Side-chain changes in an antibody Fv modelled against a Rhizobium recombinase domain protein

The target was a resolvase/invertase-type recombinase catalytic domain-containing protein from an unclassified Rhizobium, possibly one domain of it: MQHRSEDRYIELTTRLRSVEAFCQFLSEGGTVRIAENDGAAFEDVTRVILSRQKREAEGLRKMRRNLFPESPDDDFPPSH

The starting Fv, numbered sequentially along each chain, was: VH: QVQLLESGAELARPGASVKLSCKASGYTFTRYVLQWVRQRPGQGLEWIGAIDPASGKTRYSQKFKGKATLTADTSSSTASMQLSSLASEDSAVYYCARININSSYWGQGTSVTVSS VL: DIQMTQSPSSLSASLGGKVTITCKANQDVGFNLAWYQHKPGKGPRLLIYYYRLLLSGISSRFSGSGSGRDYSFSISNLEPEDAATYYCLQTLRLPWTFGGGTKLEIK

A model of the two together, with the target as the first chain:
């Protein structure tokens, strides 16, 4: 592990939480749209993006656990 | 709803230090990296650094190493930034923010004025 | 560190018009580029992320395009509330870096 492991931990954690928050936003009724070019009609791509983001979150969790196994297991909110 | 409430304006003399605070509410404080950004008068936004409250790990931009020190108190859900060796160039509005790639929440900003 | 060069630094435009703002990175940022709106007394507001993705609640008058090092942001059918300073932000690698900003005035 290089001396700069704290730098990678912050970066991975920020990305994972970004993806998780976005998955939650989209799952709760948020939407995301794109246009093919300037002036084109916007297309709702929420379902496709959510699917990709869920897979991205899984990949980021695995990478983060592998690189930083001593960190708290905080990938999901506590259950009640 | 996510809220970041920053401490009040600071007036300091050159060479002094100040400590700015940012109280988080509306989310699990230890779950998200918190970031600091400044804006000098008439200038754009500058990223200062980030802290992970759960681990206490930090990352700084090169410009602010030695100038800024980030800490977090998980019992009070409060992040802090100490600015040391203040100079007139440090006069700015300082924001704490939860900046994710696809969402962000910002504090209202804390004005720091360095004058003799 | 990745540096972002944003242009123009200011511009003035008429209601109903269209403006385009550009950001150029000193290295490929792989579409990891966001656009923010910042008004005095308020925190910056995220408009577009991943160079062109528009969230619900953000007007379709805002759009983004680009690739590699070169990105553009446009506002069409300008309204009075569009007067603000706009920033790009690269999110490929820490430290994340903002462009220098573009102050938009509506005349």
């Amino acid at each position: 592990m290089q001396h700069r492991s704290e730098d990678r931990y912050i970066e991975l954690t920020t990305r994972l939480r970004s993806v998780e928050a976005f998955c939650q936003f989209l799952s709760e009724g948020g939407t995301v749209r794109i246009a093919e070019n300037d002036g084109a009609a916007f297309e709702d791509v929420t379902r496709v993006i959510l699917s990709r983001q869920k897979r991205e979150a899984e990949g980021l969790r695995k990478m983060r656990r592998n690189l930083f196994p001593e960190s708290p297991d905080d990938d999901f909110p506590p259950s009640h | 709803q996510v809220q970041l409430l920053e401490s009040g304006a600071e007036l300091a003399r050159p060479g002094a230090s100040v400590k700015l605070s940012c109280k988080a509410s509306g989310y699990t404080f230890t779950r998200y990296v918190l970031q600091w950004v400044r804006q000098r008068p008439g200038q754009g936004l500058e990223w200062i650094g980030a802290i992970d409250p759960a681990s206490g790990k930090t990352r700084y931009s090169q410009k602010f190493k030695g100038k800024a020190t980030l800490t977090a108190d998980t019992s009070s859900s409060t992040a802090s930034m100490q600015l040391s060796s203040l100079a007139s160039e440090d006069s700015a509005v300082y924001y704490c923010a939860r900046i994710n790639i696809n969402s962000s929440y910002w504090g209202q900003g804390t004005s720091v004025t360095v004058s003799s | 560190d990745i540096q972002m060069t944003q242009s123009p630094s200011s511009l003035s435009a008429s209601l109903g018009g269209k403006v385009t703002i550009t950001c150029k990175a000193n290295q490929d940022v792989g579409f990891n580029l966001a656009w923010y709106q910042h008004k005095p007394g308020k925190g910056p507001r995220l408009l577009i992320y991943y160079y062109r993705l528009l969230l619900s609640g953000i007007s379709s008058r805002f759009s983004g395009s680009g690739s590699g090092r070169d990105y553009s942001f446009s506002i069409s059918n300008l309204e009075p509330e569009d007067a603000a300073t706009y920033y790009c932000l690269q999110t490929l690698r820490l430290p994340w870096t903002f462009g220098g900003g573009t102050k938009l005035e509506i005349k």

All structures and binding outcomes reported here were computed, not measured.

The first trial combined heavy Y32F in CDR-H1 with light L92F in CDR-L3. The tyrosine lay against target R17, and the leucine's backbone hydrogen-bonded to target R15. Computed binding was about level with the starting design, which remained the reference. Heavy F32 kept R17 and reached A21, while light F92 lost the hydrogen bond and only grazed E11 and R15. A gain and a loss may have cancelled.

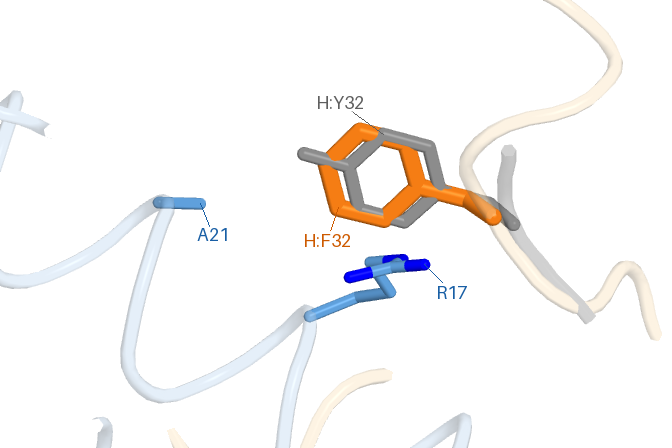
Heavy Y32F near target R17 and A21, with the old side chain in gray, the new one in orange and target residues in blue. Only one of the repeated predictions is pictured each time, with dashes for its possible hydrogen bonds; some don't hold up in repeat predictions, and the text doesn't count them.

Trial 2 made the change heavy T58A, at a CDR-H2 threonine that brushed target E6, D7 and I10. The modelled interaction was essentially unchanged. The alanine retained only a faint contact with I10, and heavy R31 picked up target P77. The threonine was probably too peripheral to matter.

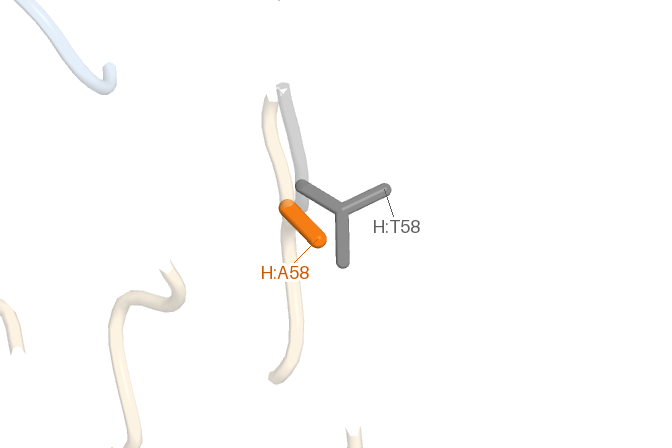
Heavy T58A, with no target residue close enough to be drawn.

In trial 3, light R52K exchanged one positive residue for another in CDR-L2, where the arginine rested on target I34. Computed binding held steady. The lysine kept I34 and hydrogen-bonded to the backbone of target A35 and E36, while light L94 lost its backbone bond to target E11. Either long, basic side chain appeared to suit this site.

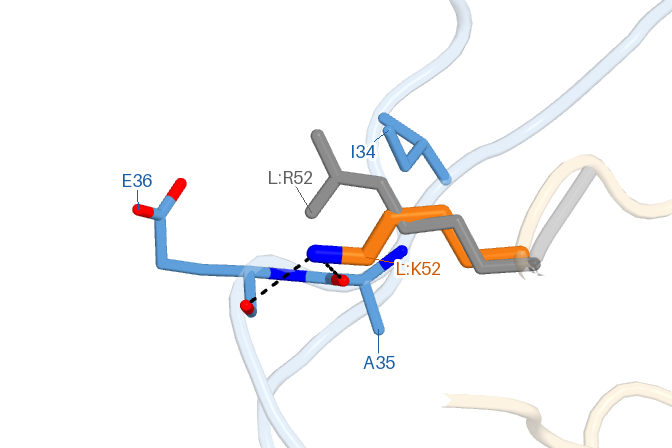
Light R52K beside target I34, A35 and E36.

Trial 4 introduced heavy N102Y in CDR-H3, replacing an asparagine that touched target F22. This made no real difference to the modelled interaction. The tyrosine spread across target A21, F22 and F25, but heavy I101 lost target R15, and light L55 moved from F22 to F25. The larger ring seemed to redistribute packing without a net benefit.

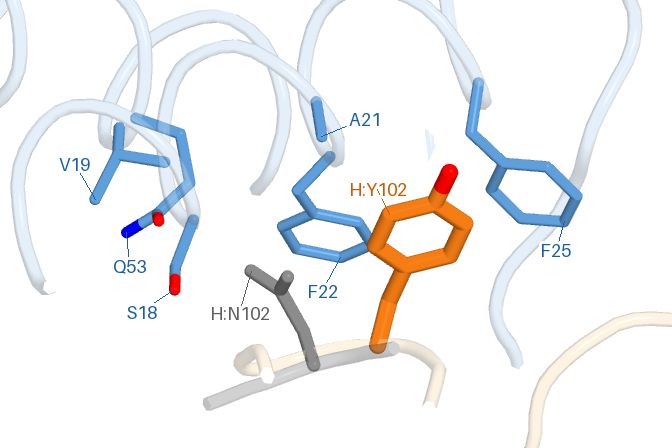
Heavy N102Y among target S18, V19, A21, F22, F25 and Q53.

Heavy N100T and light L92Y were paired in trial 5. The CDR-H3 asparagine sat against target S18, and the leucine made its backbone bond to target R15. Computed binding again stayed about the same. The threonine preserved the S18 contact, whereas the tyrosine merely brushed target E11. Light positions 91 and 92 both lost their bonds to R15, which suggested that these were dispensable.

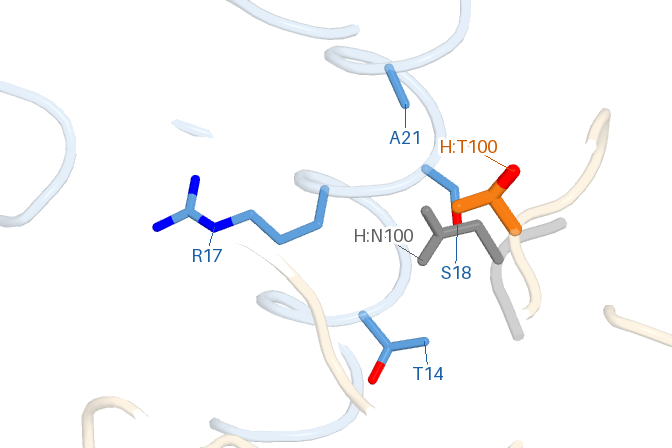
Heavy N100T with target T14, R17, S18 and A21.

Trial 6 changed the asparagine next to target F22 again, this time by heavy N102P alone. Computed binding went up, and the variant became the reference. The proline settled against target F25, light L55 joined it there, and light L53 gained target F22. Heavy R31 bonded to the backbone of target F76, while heavy I101 gave up target R15 and S18. Since tyrosine had also reached F25 without benefit, the advantage plausibly came from proline restricting the loop's shape and letting neighboring leucines fit the aromatic patch.

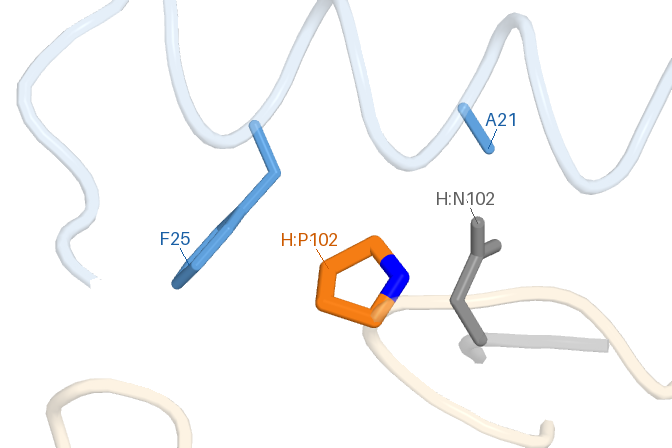
Heavy N102P near target A21 and F25, with the old binder laid onto the new pose.

Trial 7 combined heavy Y32F with heavy N100P. In the reference, the tyrosine contacted target R17 and the asparagine hydrogen-bonded to target S18. The modelled interaction got stronger, and both changes were carried forward. Heavy F32 now lay on target A21, and heavy P100 only skimmed S18. Heavy V33 and light L94 both gained target T14, although heavy R31 lost its packing with R17, its salt bridge to E20 and its bond to F76. A stiffer CDR-H3 may have seated the Fv better on the helix, but neither change was tested alone.

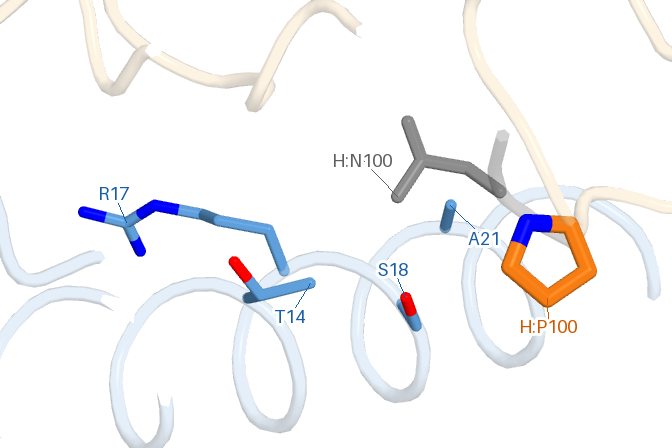
Heavy N100P facing target T14, R17, S18 and A21.

In trial 8, heavy S103D accompanied light L54V. The CDR-H3 serine grazed target F25, while the CDR-L2 leucine touched target R33 and F42 and shared a backbone hydrogen bond with R33. Computed binding showed no clear shift, so the reference stood. The aspartate stayed at the fringe of target A21 and F25, and the valine reproduced the leucine's contacts. A smaller branched side chain was apparently enough beside this target strand.

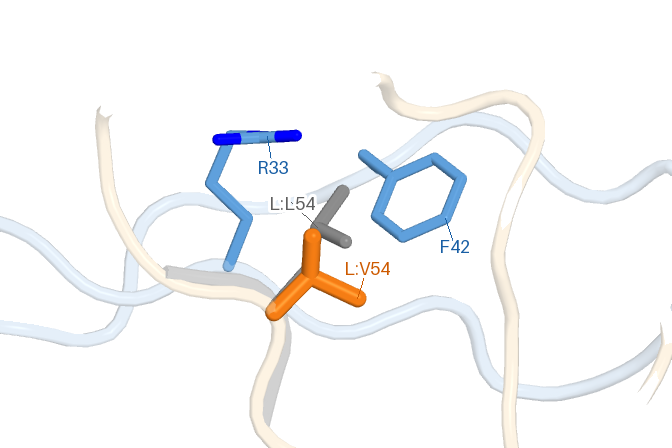
Light L54V against target R33 and F42.

Trial 9 tested heavy P102A and heavy S103E together. The proline by then covered target F22 and F25, with the serine at the edge of F25. The modelled interaction remained comparable. Alanine held both aromatic contacts, and glutamate leaned on F25. Proline at heavy 102 was therefore not essential in this setting, perhaps because heavy P100 already constrained the loop or because the glutamate compensated.

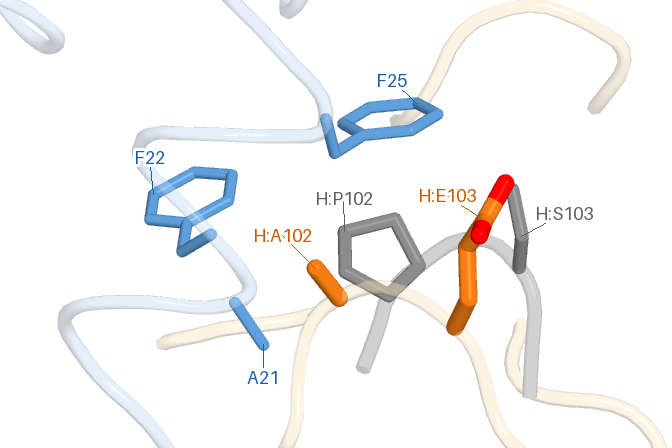
Heavy P102A and heavy S103E beside target A21, F22 and F25.

Trial 10 joined heavy P100H to light R52Y, replacing the proline that skimmed target S18 and the arginine on target I34. Computed binding went down. Yet the histidine touched target T14, R17 and S18, and the tyrosine contacted target I34 and E36 and made a backbone bond with A35. Light L94 lost T14, but overall the contacts did not explain the decline. Loss of loop rigidity or of positive charge near E36 could have contributed.

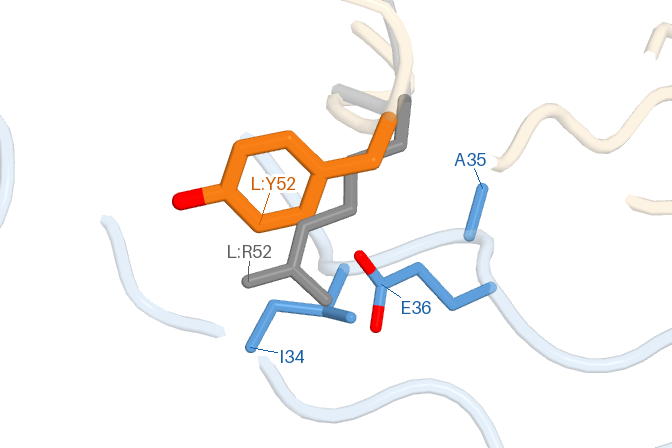
Light R52Y alongside target I34, A35 and E36.

Both changes in trial 11, light L92F and light L94P, fell in CDR-L3. L92 only brushed target E11, whereas L94 lay across target I10, E11 and T14 and hydrogen-bonded to E11 through its backbone. The pair weakened the modelled interaction. Light F92 made no lasting contact, and light P94 kept only packing with E11. Proline lacks a backbone NH to donate and has less reach than leucine. It was the likelier cause, as aromatics at light 92 had been tolerated in earlier combinations.

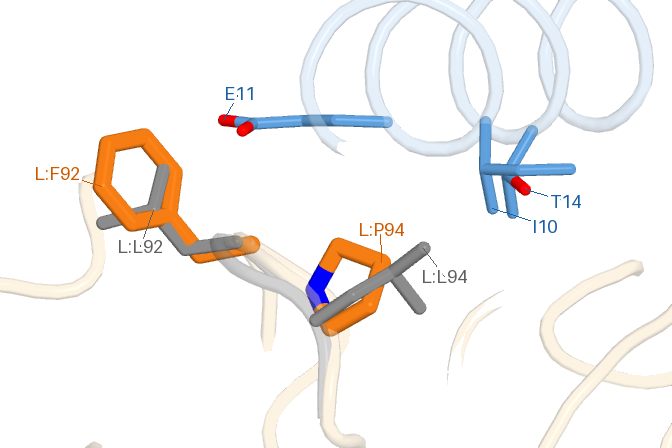
Light L94P and light L92F near target I10, E11 and T14.

Trial 12 comprised heavy S55G, heavy P102I and light S56N. The CDR-H2 serine grazed target Y9, the proline covered target F22 and F25, and the CDR-L2 serine touched target T31 and hydrogen-bonded to its backbone. Computed binding dropped sharply. The glycine lost contact, but the isoleucine kept both phenylalanines and added A21, and the asparagine preserved the T31 bonds and reached target G30. Elsewhere, heavy V33 lost target T13 and T14, and light L94 lost T14. Poorer seating on the helix was a possible reason, though no single change could be blamed.

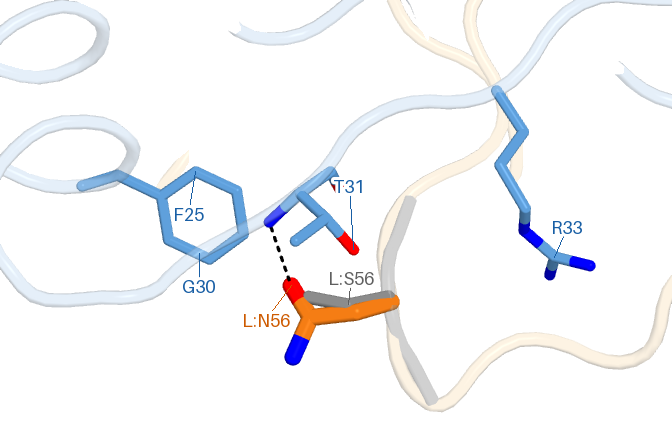
Light S56N with target F25, G30, T31 and R33.

Trial 13 made one change, light G30L, at a CDR-L1 glycine with no persistent target contact. The modelled interaction hardly moved. The leucine also failed to engage the target, so the added hydrophobic surface presumably had nothing to cover. Light L94 lost target T14 here too, suggesting that this loss alone did not account for the earlier declines.

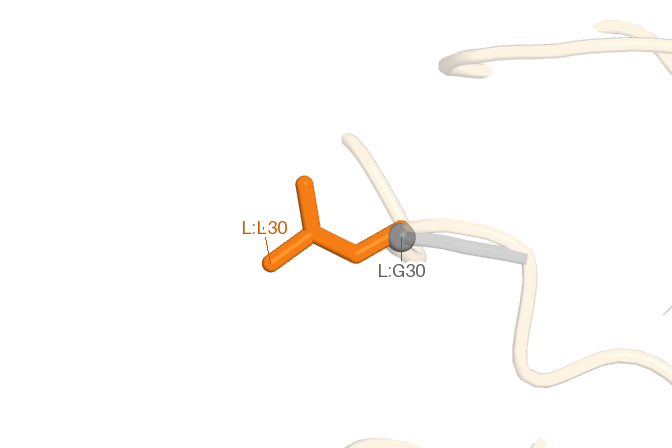
Light G30L, with no target residue near enough to be shown.

Trial 14 brought together heavy T58A, heavy P102N and light L53A. The threonine brushed target I10, the proline lay on target F22 and F25, and the CDR-L2 leucine contacted target F22, V32 and I49. Computed binding fell. Heavy A58 still brushed I10, heavy N102 only grazed F25, and light A53 made marginal contacts with target V32, R33 and I34. Light L55 gained F22 and V32, evidently without making up the difference. Because T58A had been neutral alone, undoing the proline and shortening the leucine, both at the hydrophobic patch, were the probable causes.

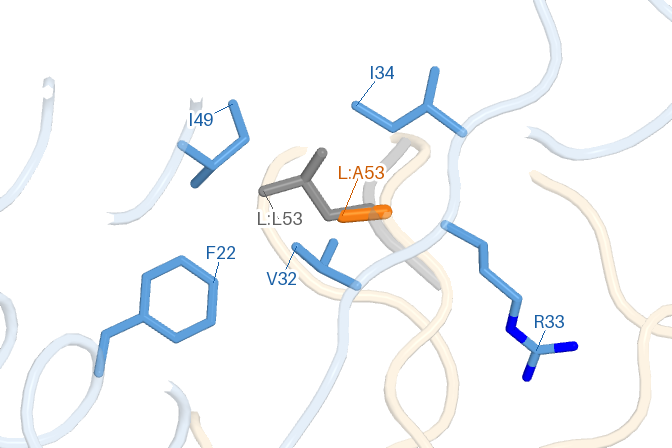
Light L53A among target F22, V32, R33, I34 and I49.

In trial 15, heavy S103G removed the side chain at the edge of target F25. Computed binding was much as before. The glycine had no stable contact with the target. Together with the aspartate and glutamate variants, this suggested that heavy 103 contributed little.

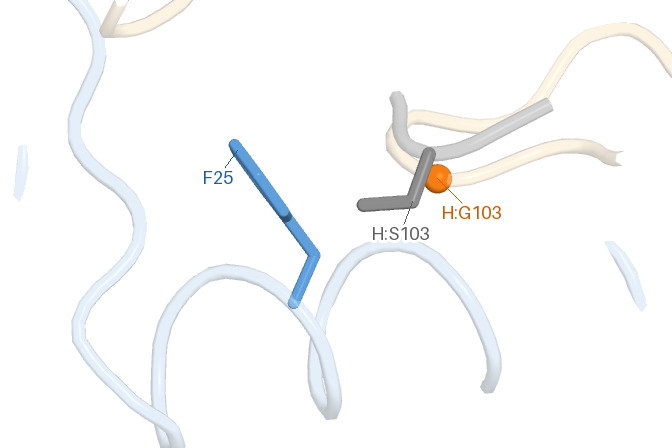
Heavy S103G near target F25.

Trial 16 combined heavy S55A, light Y49Q and light W96Y. The serine grazed target Y9, the framework tyrosine rested on target F22, and the CDR-L3 tryptophan on target T14. The modelled interaction grew stronger, and this variant became the reference. Heavy A55 fitted against target Y9 and P72, while light Q49 and Y96 kept their predecessors' contacts. Light Y50 took over F22 from light L53 and hydrogen-bonded to target Q53, and the heavy P100 backbone bonded to target S18. A methyl group may have suited the Y9 and P72 rings better than a hydroxyl, and glutamine may have made room for Y50, but the individual contributions were not separated.

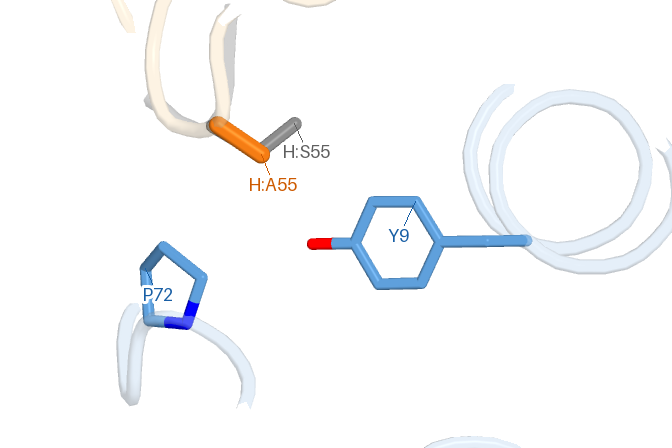
Heavy S55A beside target Y9 and P72.

Trial 17 paired heavy R59L with light R52K. The CDR-H2 arginine touched target D7 and I10 and formed salt bridges with D7 and E11, while the light-chain arginine contacted target I34 and bonded to the A35 backbone. Computed binding neither rose nor fell appreciably, and the reference was kept. Leucine retained the D7 and I10 packing without the salt bridges, and lysine retained only I34. Packing at heavy 59 thus seemed to matter more than charge, although new contacts from heavy R31 to target D74 and heavy D52 to target I10 may have compensated.

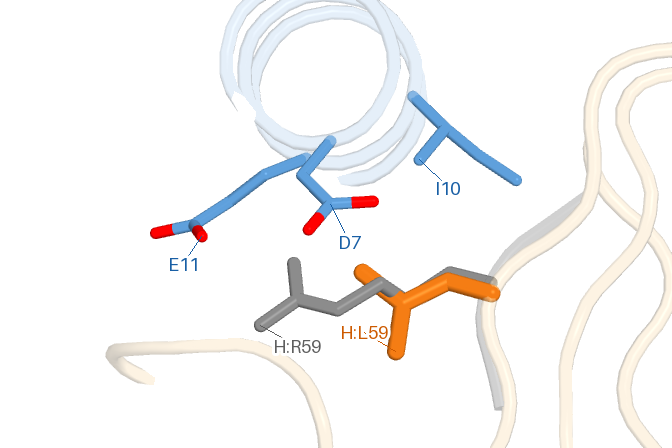
Heavy R59L with target D7, I10 and E11.

Trial 18 altered a stretch of CDR-L2 with light L54G, L55I and S56R. L54 touched target R33 and F42, L55 touched target F25, and S56 touched target T31, with L54 and S56 also pairing with the backbone of R33 and T31, respectively. The modelled interaction became far weaker. No reliable pose was obtained, so new contacts could not be assigned. Glycine may have loosened the backbone pairing while removing hydrophobic contact, and arginine may have been crowded or repelled near R33.

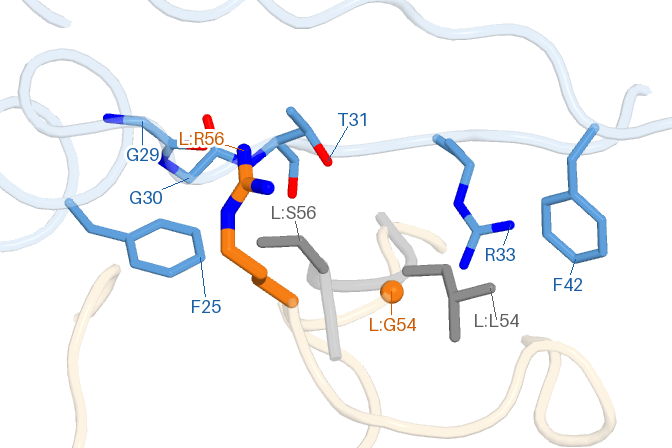
Light S56R and light L54G near target F25, G29, G30, T31, R33 and F42, with the variant laid onto the earlier design's pose.

The best design was that of trial 16, carrying heavy Y32F, S55A, N100P and N102P with light Y49Q and W96Y. Its computed binding was far above that of the starting Fv, and its interface was predicted with confidence.

Its sequence was: VH: QVQLLESGAELARPGASVKLSCKASGYTFTRFVLQWVRQRPGQGLEWIGAIDPAAGKTRYSQKFKGKATLTADTSSSTASMQLSSLASEDSAVYYCARIPIPSSYWGQGTSVTVSS VL: DIQMTQSPSSLSASLGGKVTITCKANQDVGFNLAWYQHKPGKGPRLLIQYYRLLLSGISSRFSGSGSGRDYSFSISNLEPEDAATYYCLQTLRLPYTFGGGTKLEIK

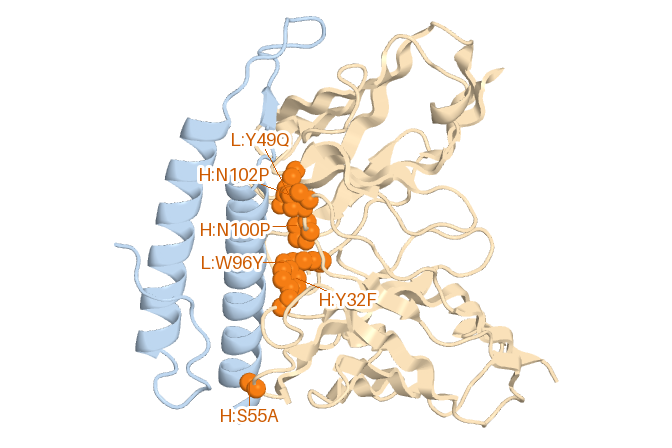
The whole final complex, with the target in pale blue, the binder in pale orange and side chains that differ from the start as orange spheres.

Overall, the predictions favored nonpolar packing along the target helix from Y9 to F25, together with backbone pairing at target T31 and R33. On the helix, the preferred design placed a small nonpolar residue at heavy 55 against Y9 and P72, valine at heavy 33 and leucine at light 94 around I10, and aromatics at light 96 and heavy 32 on T14 and A21. At target F22 and F25, it used a compact residue at heavy 102, with proline there and at heavy 100, supported by light Q49, Y50 and L55. For the target's strand region, the predictions favored leucine at light 53, leucine or valine at light 54, serine at light 56 and arginine or lysine at light 52.

Heavy 58 and 103 and light 30 were permissive, and the salt bridges of heavy 59 appeared replaceable. The changes to avoid, all seen only in combinations, were proline at light 94, alanine at light 53, histidine at heavy 100 with tyrosine at light 52, glycine at heavy 55 with isoleucine at heavy 102 and asparagine at light 56, and wholesale replacement of light 54 to 56. Additional contacts from larger side chains did not by themselves raise computed binding.